Scientist: How does an antibody grip a surface where lysines and acidic side chains sit among exposed aromatic rings? It has to pair charges and cover nonpolar patches at once. The target is a DUF2344 domain-containing protein from Marinitoga.

Target sequence: MKYLLRFKKFGKSAYISHNDTLEEIERMFRRAKMDLEYTKGYHSKPKLSISQAVPLGYINKTLFVVLNTKKTYNFLNFNNYVSEGFKLIEYKEVKDNYKLKIEYYLFKIYISENLFKKFNFVLLNDENIRNKFMNLDIDRNKKGIYVLKYKQKYNKIYNIWKVFSEVKEGFIFYPIVYDAVWGD

Starting antibody Fv: VH: QVQLVQSGAEVKKPGSSVKVSCKASGYSFTKSYFSWVRQAPGQGLEYLGIIVVRRGLANYNEKFKGRVTITADKSTSTAYMELSSLRSEDTAVYYCARDSVITNEYYEGTYVWGQGTMVTVSS VL: DVVMTQSPLSLPVTLGQPASISCRSSQSSLDPDIEPLFYWFQQRPGQSPRRLIYKTSNRASGVPDRFSGSGSGTDFTLKISRVEAEDVGVYYCMQDVQFTDTFGQGTKLEIK

The predicted pose of the binder on its target:
């Protein structure tokens, strides 16, 4: 059986590496006592496909896992087995030839004014960095927090924190990958 | 077992600075973050800020803007909190607290507090 | 910004009787995807705080079964089914939102 699972990775778990994330997901399946298909060869591993890594510290709503199981499963109670900072938000059964074909990630970034001023300065003065933020939309909410929305190709993600790495005072910075655009 | 050992008590004059250390053992220091919390005599817990050791990223409670600096030394597995421009109302016990950014069933008990460091600010 | 409000602030309890402490967050989230994590801590007299409950309802290692946590949204409850002498101390709720920790005022539990 083949399933597409969509996880949210958030809170403090947003700061664990991609490899540690994969290990933690495998532990969740073991806690749930799932009967998984394994790869052949010297170092046999569960047959999994996982979506492209996002930068450390991003809340990731597009953590997709393609899972191969020996039995039929429903996932109605699976969230009883998830680790802190993870949540299964969607799942479905898919055909045996299903493959992850993600083309873009969609980003939503909440920042304080001091970060926005730095962002605006860098984008005005560096066309190469400016061009990394496709379909850039900027709004300011009622609390004075700026919301940046943009997309990037899933294999060419630019970590927006590189714009802010010099800021030493208190700030708000909540980067979110909230959705994916699928390819053909 | 995870252990956090903080530096000893300090007596400071108003306008000076204090730097409290928090030495960690029994876990991977670089996969952790450290929160700093204080408690004035007879009062509740007050959050100062945090460091994510892996990135060297610190974030601070706005109340202490410009006065608090949180750092980490990977070579000694030690986190630090420095509070400048001390006032008498900064007299408190200062705690470090550690949690792992790696979550799994055998690490769930890793939100651990240090023993506290009394800082007294008096003229 | 976020305020965590505990009730009651003082809780005298007879040994062997149940105790209940409420905590309410003032937070309306900036985004539904920025989810808070909730904790309960115990501070015995003269000691550092220790974790009792993480992720709303999970008991930390070594915490007796008489402690339980529950809640959803902005309202959270710590219950002690049968108070023992060692339970004397101050109890704090805490909300963690992406490395922003906010403590409640504390609830002082006393034996009477």

Colleague: Every structure here, and every gain, loss or tie, is computed rather than measured. Numbering runs sequentially along each chain; H: and L: mark the antibody's heavy and light chains, and target residues have no prefix.

Scientist: What does valine in place of H:Ile102, in CDR-H3, do?

Colleague: It scores about level with the parent sequence, our best design so far, which stays unchanged. Isoleucine rests against Ile16, while the shorter valine has no lasting contact, apparently at little cost.

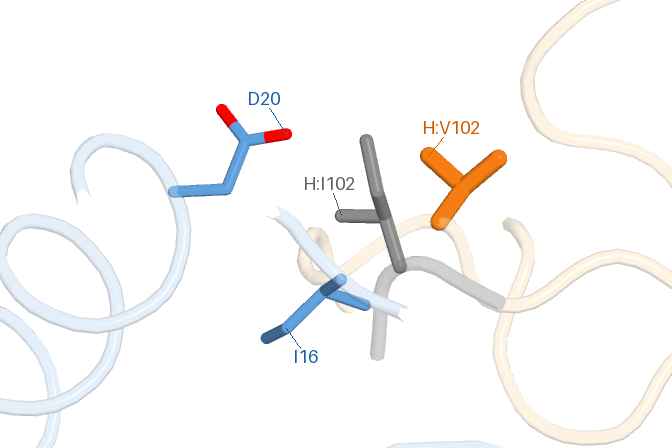
Valine in place of H:Ile102 near Ile16 and Asp20, with the old side chain gray, the new one orange and target residues blue. Dashes in these pictures mark polar contacts in a single prediction; the text counts only contacts that most of the models share.

Scientist: And aspartate in place of both H:Tyr33, in CDR-H1, and H:Asn104, in CDR-H3?

Colleague: That scores far below the parent. The tyrosine lies against Lys12 and the asparagine grazes Arg27, but the variant cannot be placed reliably on the target, so its contacts are unknown.

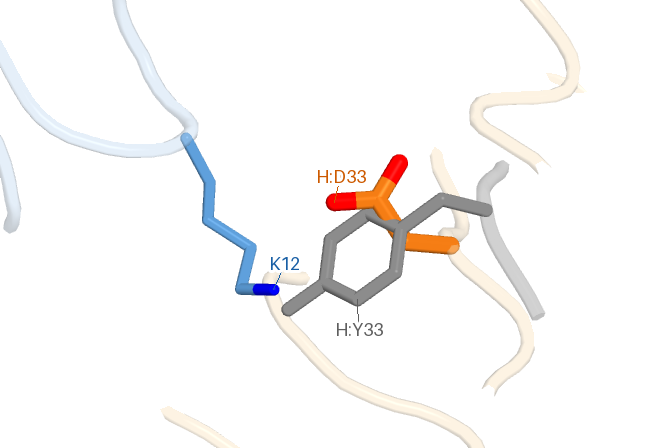
Aspartate in place of H:Tyr33, with Lys12.

Scientist: What about aspartate in place of H:Tyr33 alone?

Colleague: It scores below the parent, again without a dependable structure. A nearby lysine does not guarantee a useful salt bridge; the ring's cover of Lys12 probably matters more. The milder drop suggests H:Asp104 adds to the pair's cost.

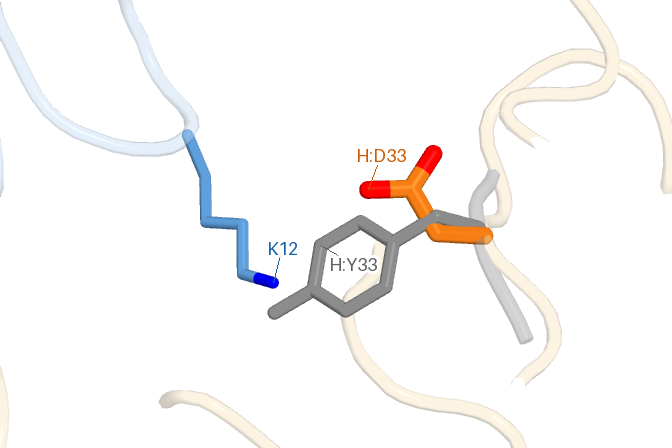
The single mutation, aspartate in place of H:Tyr33, with Lys12.

Scientist: In CDR-L1, how does tyrosine in place of L:Asp31 fare?

Colleague: It roughly ties and is not kept. A salt bridge to Lys108 and a hydrogen bond to Tyr110 give way to ring packing against Tyr110, Ile172 and Tyr174, plausibly an even trade.

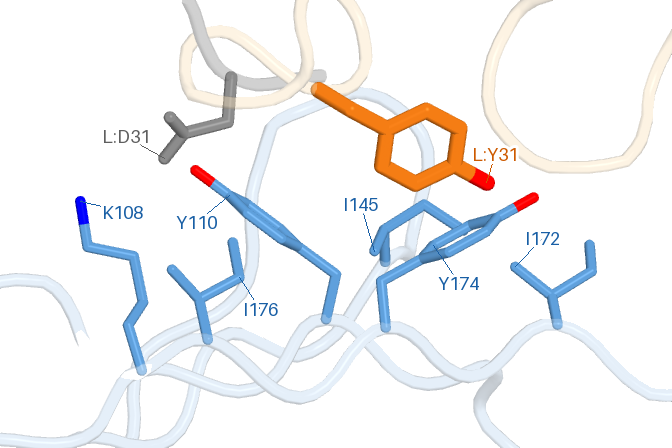
Tyrosine in place of L:Asp31, with residues including Lys108, Tyr110, Ile172 and Tyr174.

Scientist: And glycine in place of H:Tyr107, in CDR-H3?

Colleague: This variant scores far above the parent and replaces it. Tyrosine makes no stable contact, whereas glycine forms a backbone-to-backbone hydrogen bond with Glu84, and H:Thr103 gains a hydrogen bond to Glu24. Glycine's small size and flexibility probably let the loop settle against the target.

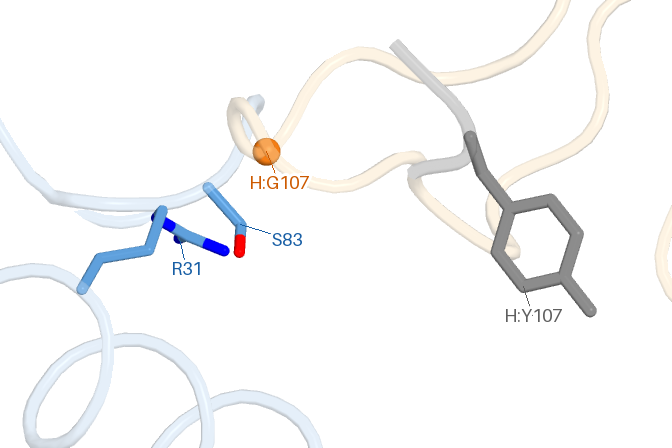
Glycine in place of H:Tyr107 near Arg31 and Ser83, with the old binder overlaid on the new pose.

Scientist: What about proline in place of L:Val97, in CDR-L3?

Colleague: It scores below the new parent. Both residues only brush Tyr174, so the contacts do not explain the drop.

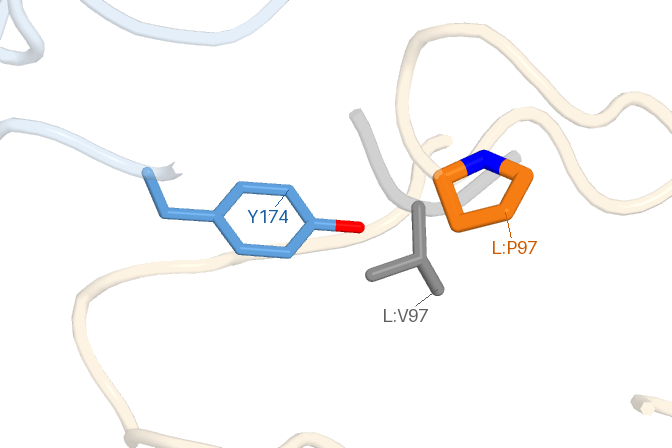
Proline in place of L:Val97, beside Tyr174.

Scientist: And proline in place of H:Glu108, in CDR-H3?

Colleague: That scores below the parent too. A faint contact with Glu84 disappears, along with the hydrogen bond from neighboring H:Gly107. Proline's rigid backbone may disturb the loop's shape.

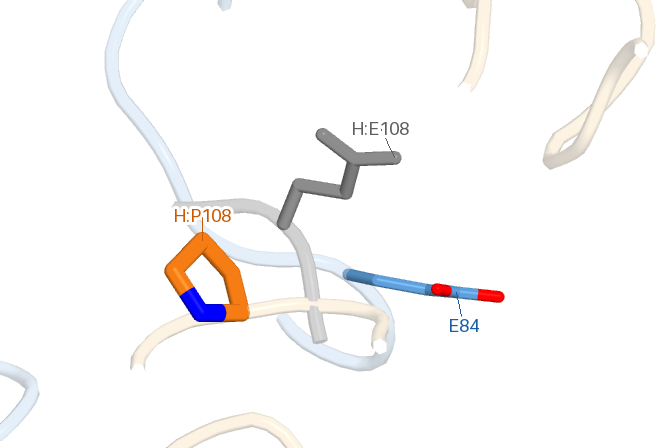
Proline in place of H:Glu108, with Glu84.

Scientist: What happens with arginine in place of H:Gly107?

Colleague: It scores far below the parent. Arginine finds no steady partner, and both the backbone bond to Glu84 and the bond from H:Thr103 to Glu24 vanish, consistent with a side chain displacing the loop.

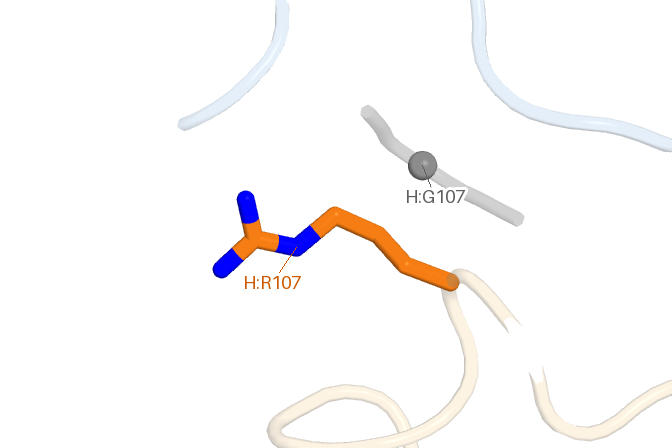
Arginine in place of H:Gly107, with the old binder overlaid on the new pose.

Scientist: In CDR-L1, what about aspartate in place of L:Leu30 with leucine in place of L:Ile34?

Colleague: The pair scores about level, so the parent stays. L:Asp30 loses the contact with Tyr174, while L:Leu34 keeps Tyr174 but loses Tyr110 and Ile176. The salt bridge from L:Asp31 to Lys108 also goes. A new backbone hydrogen bond between H:Ala58 and Lys168 may compensate.

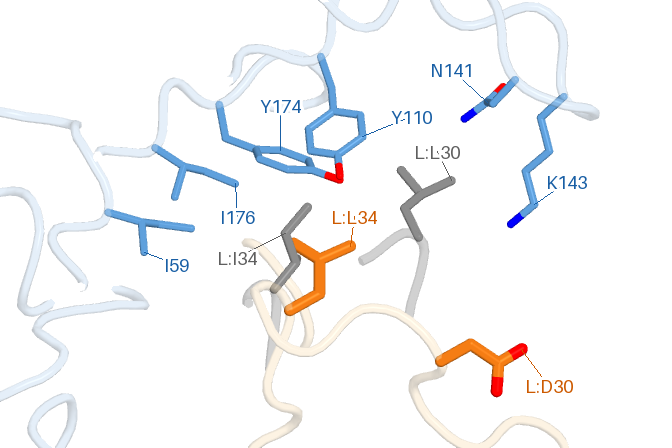
Aspartate in place of L:Leu30 and leucine in place of L:Ile34, with residues including Tyr110, Tyr174 and Ile176.

Scientist: And aspartate in place of H:Gly107, with valine in place of L:Thr56 in CDR-L2?

Colleague: Together they score below the parent. Aspartate loses glycine's bond to Glu84, and neither threonine nor valine engages the target. New packing against Phe171 elsewhere is apparently not enough.

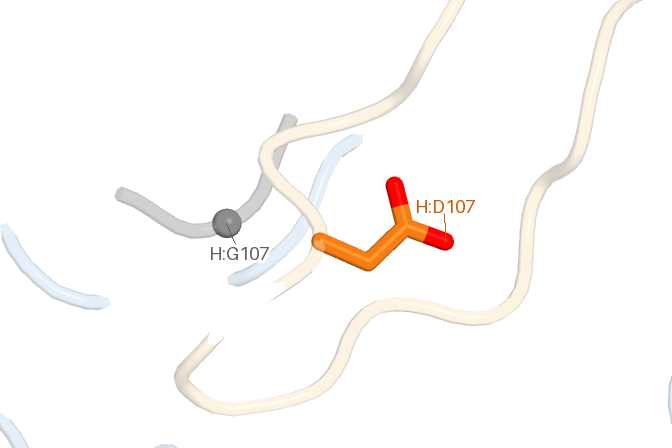
Aspartate in place of H:Gly107 in the double variant, with the old binder overlaid on the new pose.

Scientist: What does aspartate in place of H:Gly107 do alone?

Colleague: It scores far below the parent, losing the Glu84 bond and H:Thr103's bond to Glu24. L:Val56 may therefore soften the loss in the pair, though no direct contact shows how.

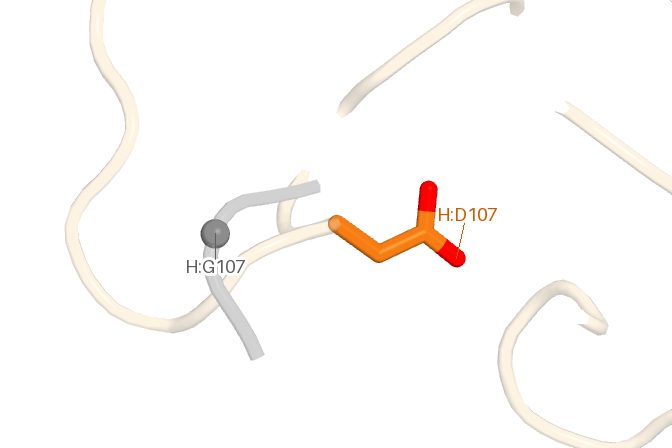
Aspartate alone in place of H:Gly107, with the old binder overlaid on the new pose.

Scientist: How about tyrosine in place of H:Gly107 with lysine in place of H:Glu108?

Colleague: This variant scores far below the parent. The same two hydrogen bonds go, while lysine merely skims Glu84, as glutamate does. The earlier comparison with glycine points to the tyrosine, although lysine's share is not isolated.

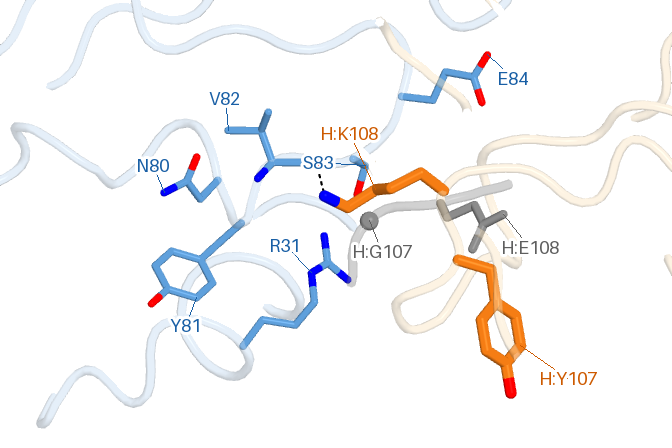
Tyrosine in place of H:Gly107 and lysine in place of H:Glu108 near Arg31 and Asn80 through Glu84, with the old binder overlaid on the new pose.

Scientist: And arginine in place of H:Asn104?

Colleague: It scores below the parent. Asparagine's backbone hydrogen-bonds to Arg27; the mutation instead brings two positive charges together. Repulsion may shift the loop, since its bonds to Glu24 and Glu84 also disappear.

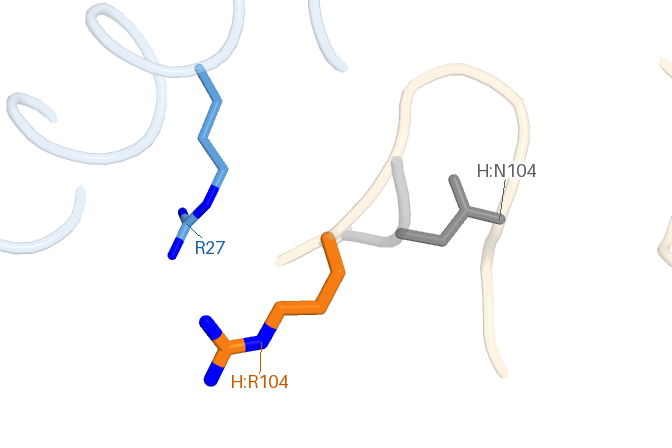
Arginine in place of H:Asn104, beside Arg27.

Scientist: What about tryptophan in place of L:Glu35, in CDR-L1?

Colleague: That scores below the parent. Glutamate touches Phe10 and forms salt bridges with Lys8 and Lys87. Tryptophan lies against Lys8 and Phe10, but packing seems a poor substitute for two charge pairs.

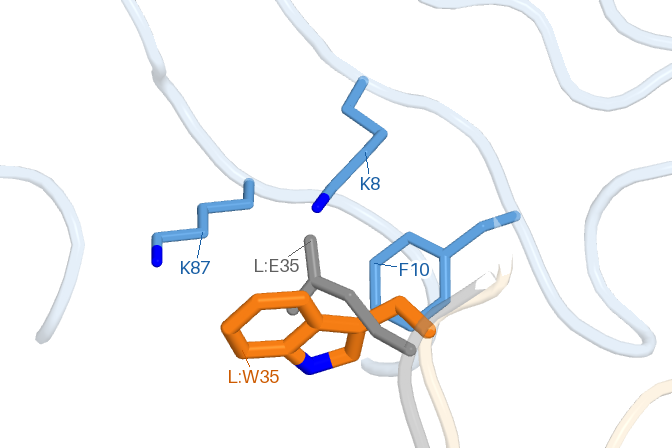
Tryptophan in place of L:Glu35, with Lys8, Phe10 and Lys87.

Scientist: And phenylalanine in place of H:Tyr33, with arginine in place of H:Gly109 in CDR-H3?

Colleague: The pair scores above the parent, and both mutations carry forward. Phenylalanine gives up tyrosine's hydrogen bond to the Lys12 backbone but still covers Lys12 and Tyr15. Where glycine hardly reaches Glu84, arginine presses against Lys12 and Glu84, hydrogen-bonding to Ser13 and, through its backbone, to Glu84. Those contacts could explain the gain, but neither mutation appears alone.

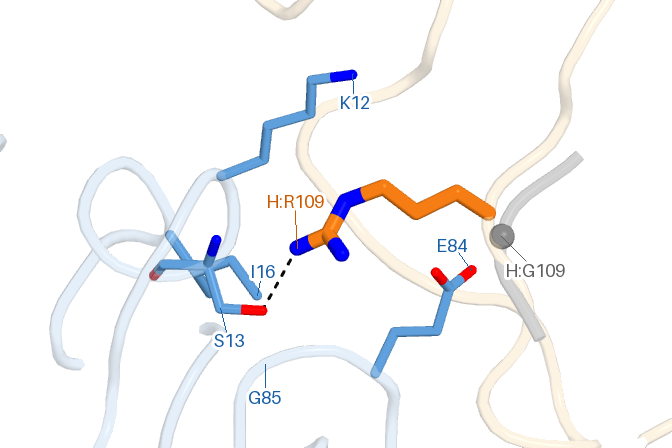
Arginine in place of H:Gly109, with Lys12, Ser13, Ile16, Glu84 and Gly85.

Scientist: What does leucine in place of L:Phe99, in CDR-L3, do?

Colleague: It scores above the parent and is kept. Leucine retains the contact with Tyr15 but leaves Lys12, which H:Ile50 now touches. CDR-H2 gains and loses other contacts too, so the smaller side chain may permit better packing around it.

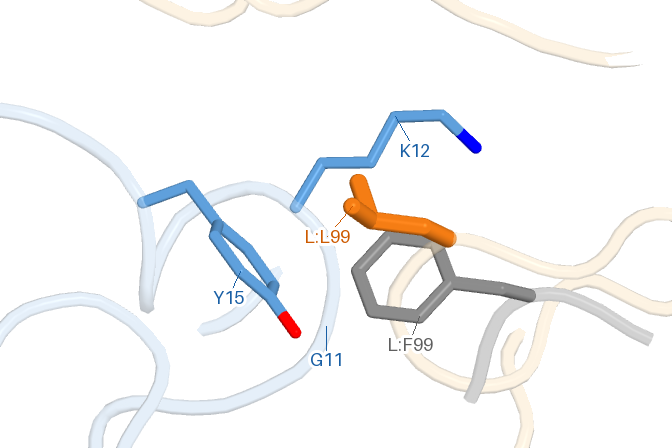
Leucine in place of L:Phe99, with Gly11, Lys12 and Tyr15.

Scientist: Which design ranks highest overall?

Colleague: The one carrying H:Phe33, H:Gly107, H:Arg109 and L:Leu99. It scores far above the start, with a confidently predicted interface.

Its sequence: VH: QVQLVQSGAEVKKPGSSVKVSCKASGYSFTKSFFSWVRQAPGQGLEYLGIIVVRRGLANYNEKFKGRVTITADKSTSTAYMELSSLRSEDTAVYYCARDSVITNEYGERTYVWGQGTMVTVSS VL: DVVMTQSPLSLPVTLGQPASISCRSSQSSLDPDIEPLFYWFQQRPGQSPRRLIYKTSNRASGVPDRFSGSGSGTDFTLKISRVEAEDVGVYYCMQDVQLTDTFGQGTKLEIK

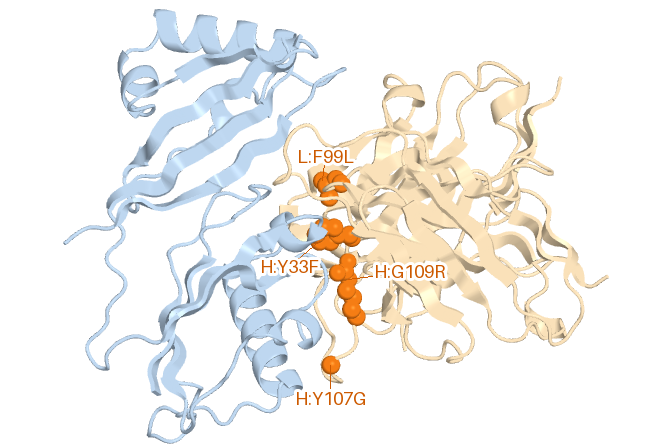
The whole final complex, with the target pale blue, the binder pale orange and side chains that differ from the start as orange spheres.

Scientist: So what does this target want from a binder?

Colleague: The predictions favor acidic side chains facing its lysines, notably L:Glu35 between Lys8 and Lys87. L:Asp33 and L:Asp96 also form salt bridges, though neither is varied, while L:Asp31 can trade charge for aromatic packing. Around Lys12 and Tyr15, they favor an aromatic ring at H:33 and leucine over phenylalanine at L:99. In CDR-H3, they favor glycine at H:107, with H:Thr103 reaching Glu24 and, alongside H:Phe33, an arginine at H:109 pairing with Glu84. They disfavor tyrosine, arginine or aspartate at H:107, aspartate at H:33, tryptophan at L:35, proline at H:108 or L:97, and a positive charge at H:104 beside Arg27.